Side-chain changes in a minibinder against a Salinicoccus GrpB family protein

The site on this GrpB family protein from Salinicoccus posed a mixed chemical problem. Hydrophobic helix side chains lay among charged ones and beside a strand, so a binder had to cover nonpolar surface while accommodating polar groups.

Target sequence: MNDSLLYEKASECYIKATLDILNHYKSVAMEVHHVGSTSLGPAALPGDIDILLLVKNSQLPVELPGHMIEEGYEVVEEVSPYYKGVTILRCPYEEFAVNFILMEYGSKRKDDILYCRDCINENPSYACRLKEIKDDYLESRISRAEYQAEKSRLFLAITGQPGDAEFV

Starting minibinder, 73 residues: NSPNLVVVSNITLAAAEKILRHLSAQGIQFAVRGDDEDDDRFLVRFNTAFVPERAQAILDQIQRLIEEDEAAQ

All structures were computed, and each effect came from comparing modelled interfaces, not from measurement. At the start, the binder's first helix lay against target I15 and L19, and its second strand paired with the backbone of target V32. Each variant was built on the best design so far, called the template.

R33->H appeared detrimental to predicted binding. Binder R33, in the second strand, had only grazed target L22, M30 and E31, whereas histidine packed against M30 and hydrogen-bonded to its backbone. Binder D39 and F42 gained packing with target K26, but binder L20 lost target L19, a shift that may have outweighed the gains.

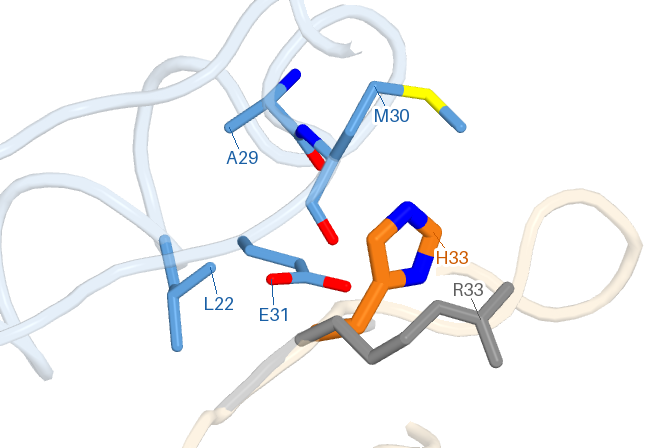
R33->H near target L22, A29, M30 and E31, with the old side chain gray, the new one orange and target residues blue. In every panel, a dashed line is a polar contact in that particular model; only those that persist from model to model count as bonds in the text.

The computed effect of E17->L on binding was positive, and the change was kept. Both side chains reached from the first helix to target L19, but leucine presumably suited that nonpolar neighbor better than a carboxylate did. Binder R21 also ceased to lie near the like charge of target K16, while target K26 exchanged a hydrogen bond to the binder R41 backbone for packing with binder D39.

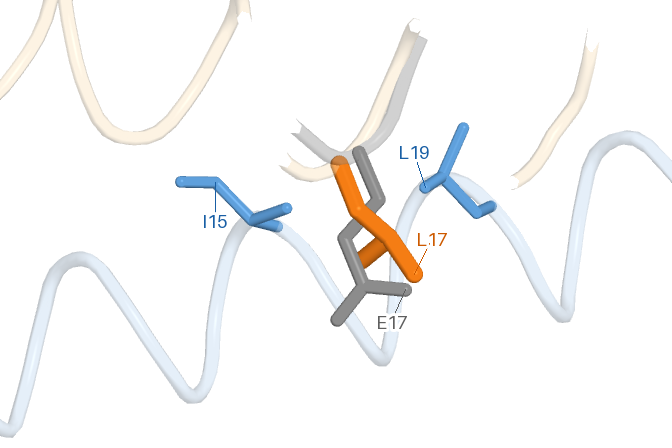
E17->L with target I15 and L19.

After L13->A, Q29->W, F30->I and A31->Y together, the interface was predicted to be far less stable. The original residues had contacted target L19, S39 and R117, Y14, and E31, respectively. The variant could not be placed reliably on the target. Lost packing and crowding by the new rings were both plausible, but no single change could be blamed.

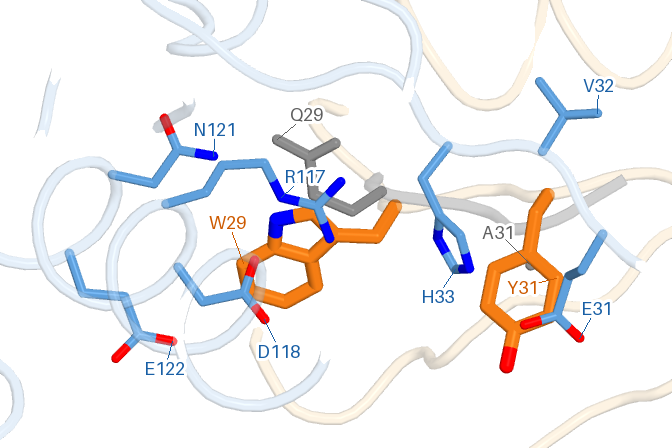
Q29->W and A31->Y, overlaid on the template's pose, with target residues including E31, H33, R117 and N121.

In the F50->G variant, modelled binding was about as strong as in the template, which was retained. The loop phenylalanine had rested against target E122, and glycine made no lasting contact. An aromatic ring beside that acidic side chain apparently contributed little.

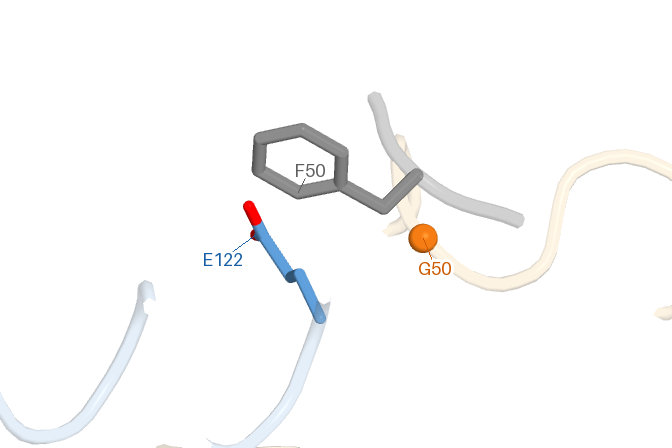
F50->G with target E122.

Versus the template, G34->P was predicted to give the stronger binder, and it was carried forward. Glycine in the second strand had scarcely reached target L22, whereas proline packed against target L22, K26 and A29. Its ring probably supplied missing nonpolar surface and may have stiffened the backbone. Target K26 also lost its packing with binder D39 and bonded to the binder E37 backbone.

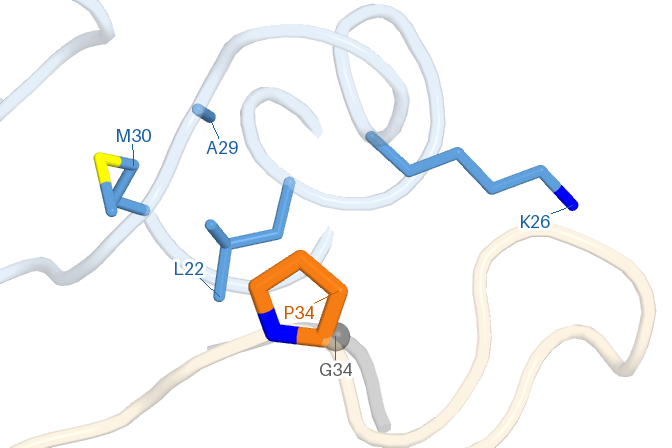
G34->P among target L22, K26, A29 and M30.

V32->R appeared severely detrimental to computed binding. Binder V32 had nestled against target T18 and L22 while pairing its backbone with target V32. With arginine, no dependable binding arrangement emerged, suggesting that a long, charged side chain did not fit there.

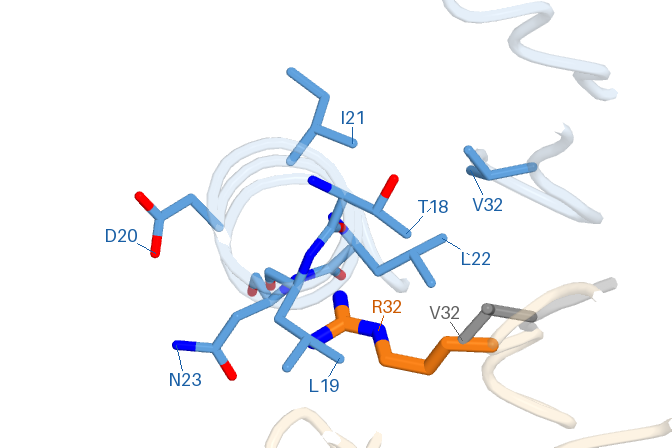
Binder V32->R, overlaid on the template's pose, with target residues including T18, L19, L22 and V32.

The predicted effect of V32->T on binding was positive, and this variant became the template. Threonine, branched like valine and similar in size, preserved the packing with target T18 and L22 and the backbone pairing. Target K26 returned from binder E37 to binder D39. The contacts did not clearly explain the gain.

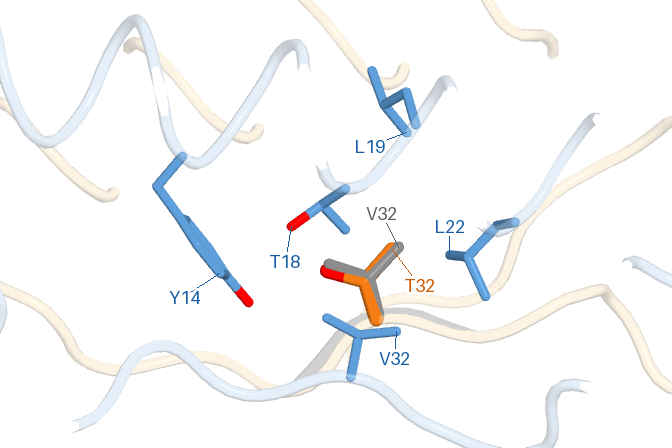
Binder V32->T with target Y14, T18, L19, L22 and V32.

The modelled interface after L13->R, Q29->H, D39->L and F50->K was plausibly more stable, and all four changes were kept. Binder R13 still lay against target L19 and added a salt bridge to target D20. In the loops, binder H29 retained glutamine's contacts with target S39 and R117, adding a hydrogen bond to D118 and packing with N121. Binder L39 stayed against target K26, and binder K50 formed a salt bridge with target E122. Binder L20 lost target L19, and binder S24 its bond to target S11. Better charge matching may have helped, although no change was isolated.

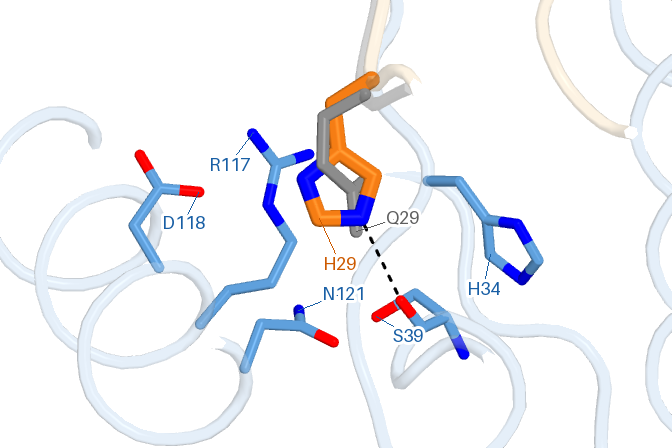
Q29->H with target H34, S39, R117, D118 and N121.

With L17->F, L20->P, S24->V and L39->F, binding was expected to be about as strong as in the template, and the set was not adopted. Binder F17 contacted target E12, I15 and K16 instead of L19, and binder V24 replaced a backbone hydrogen bond to target Y7 with packing against Y7 and S11. Binder P20 and F39 kept target I15 and K26, respectively. New packing may have offset proline's usual cost in a helix and the separation of binder T32 from target T18.

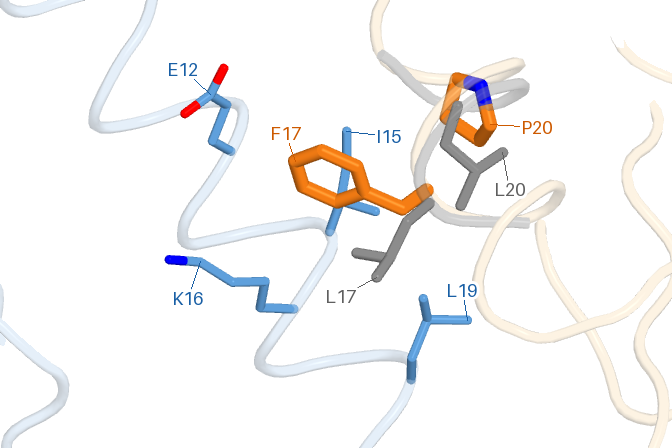
L17->F and L20->P with target E12, I15, K16 and L19.

Compared with the template, the E37->R variant was predicted to be an equally good binder and was set aside. Neither side chain at this loop position engaged the target consistently, which probably explained the indifference to charge reversal.

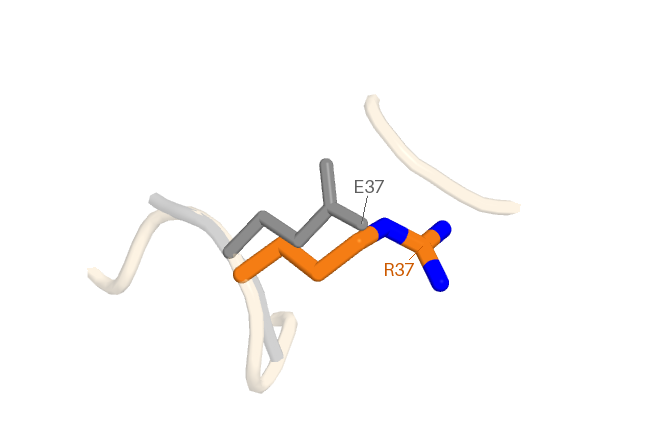
E37->R, with no target residue near enough to be drawn.

Together, R13->F, H29->E, R33->V and D40->E appeared highly detrimental to predicted binding. Binder F13 kept target L19 but lost the salt bridge to D20. Binder E29 paired with target R117, but gave up the bond to the S39 backbone and brought its charge near acidic D118. Binder V33 packed against target E31, and binder E40 preserved a salt bridge to target K26, although binder P34 lost that lysine. Repulsion at position 29 was one possible cause, inseparable from the other changes.

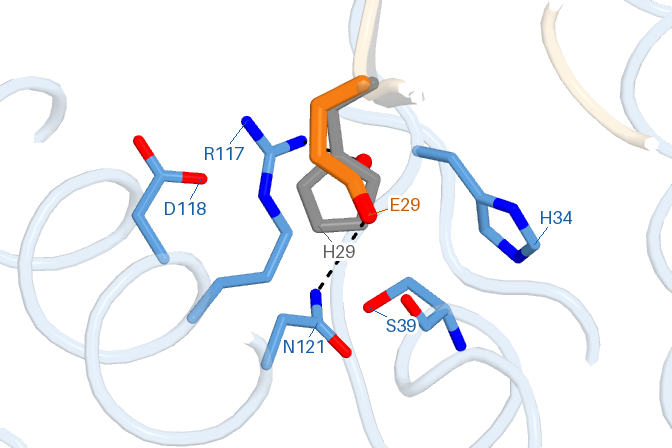
H29->E with target H34, S39, R117, D118 and N121.

The computed effect of A16->D on binding was strongly negative. Both residues sat in the first helix against target L19, which now lost binder R13 and gained binder L20. Pressing a carboxylate against leucine probably stripped it of water without offering a compensating partner.

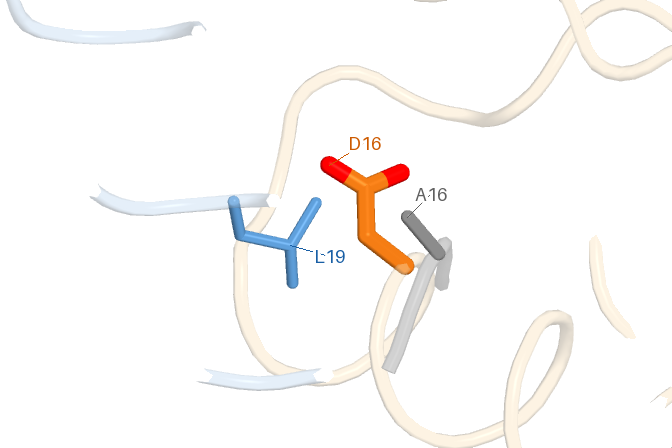
A16->D beside target L19.

After the reversion H29->Q, the modelled interface was about as stable as before, and histidine stayed. Glutamine held the target S39 backbone and R117 but lost D118 and N121, while binder S24 regained its bond to target S11. Histidine's extra contacts therefore seemed dispensable.

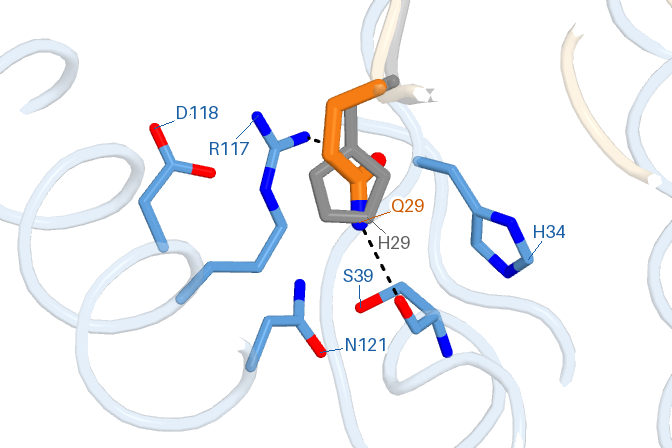
H29->Q with target H34, S39, R117, D118 and N121.

In the R33->S variant, predicted binding roughly matched that of the template, so arginine remained. Serine replaced glancing contacts with a hydrogen bond to the target M30 backbone. Histidine had also made that bond and fared worse, suggesting that the bond offered little and that the ring was the liability.

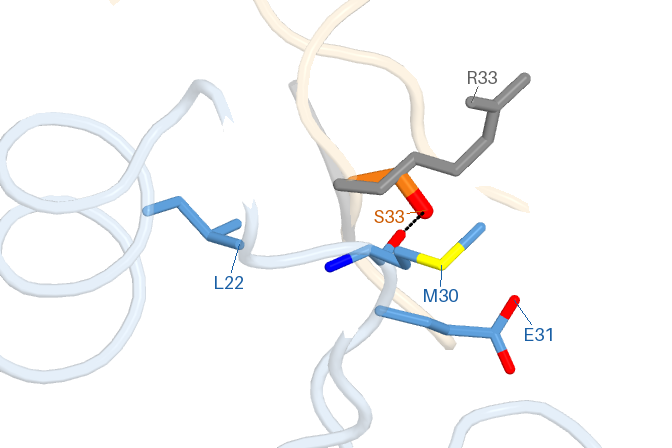
R33->S with target L22, M30 and E31.

Versus the template, the A16->W variant was expected to be a far weaker binder. Tryptophan reached target T18 as well as L19, but binder T32 lost its packing with target T18 and L22, and binder R13 its salt bridge to target D20. The large ring probably wedged the surfaces apart.

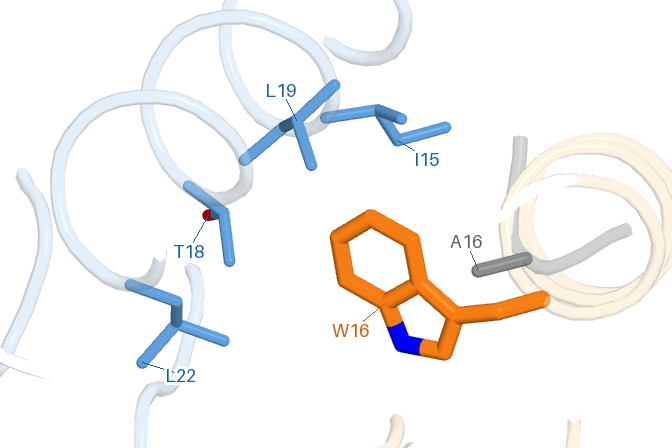
A16->W among target I15, T18, L19 and L22.

R13->N appeared inconsequential for computed binding and was not kept. Asparagine gave up target L19 and the D20 salt bridge, and hydrogen-bonded to target N23 instead. Either the new bond compensated or arginine's contacts had mattered little.

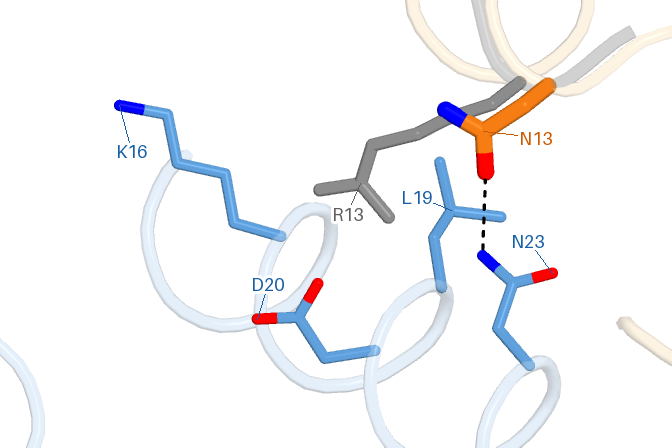
R13->N with target K16, L19, D20 and N23.

The best design overall carried L13->R, E17->L, Q29->H, V32->T, G34->P, D39->L and F50->K. Its interface was modelled with confidence, and it was predicted to bind far better than the starting design.

Final sequence: NSPNLVVVSNITRAAALKILRHLSAQGIHFATRPDDEDLDRFLVRFNTAKVPERAQAILDQIQRLIEEDEAAQ

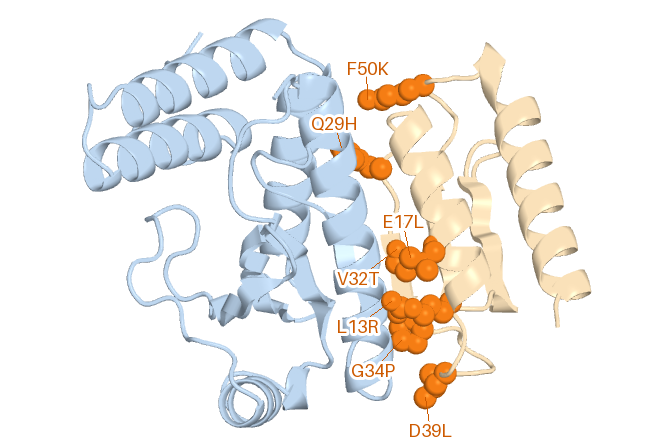
The final complex, with the target pale blue, the binder pale orange and side chains that differ from the start as orange spheres.

The predictions favored a close, largely nonpolar fit over target I15, T18, L19 and L22. In the binder's helix, this meant a small alanine at 16 and leucine rather than glutamate at 17. In its strand, it meant a compact, branched residue at 32, preferably threonine, paired with the target backbone, and proline at 34. Binder F30 against target Y14, and A31 against target E31, persisted but were never varied alone.

Around this center, the predictions accepted histidine or glutamine at binder position 29, both able to bond to target S39 and R117. Basic residues at binder 13 and 50 complemented target D20 and E122 without being shown to be necessary, and position 37 tolerated either charge. They disfavored aspartate or tryptophan at 16, arginine at 32 and histidine at 33, and, less certainly, tryptophan or glutamate at 29, which were tried only alongside other changes.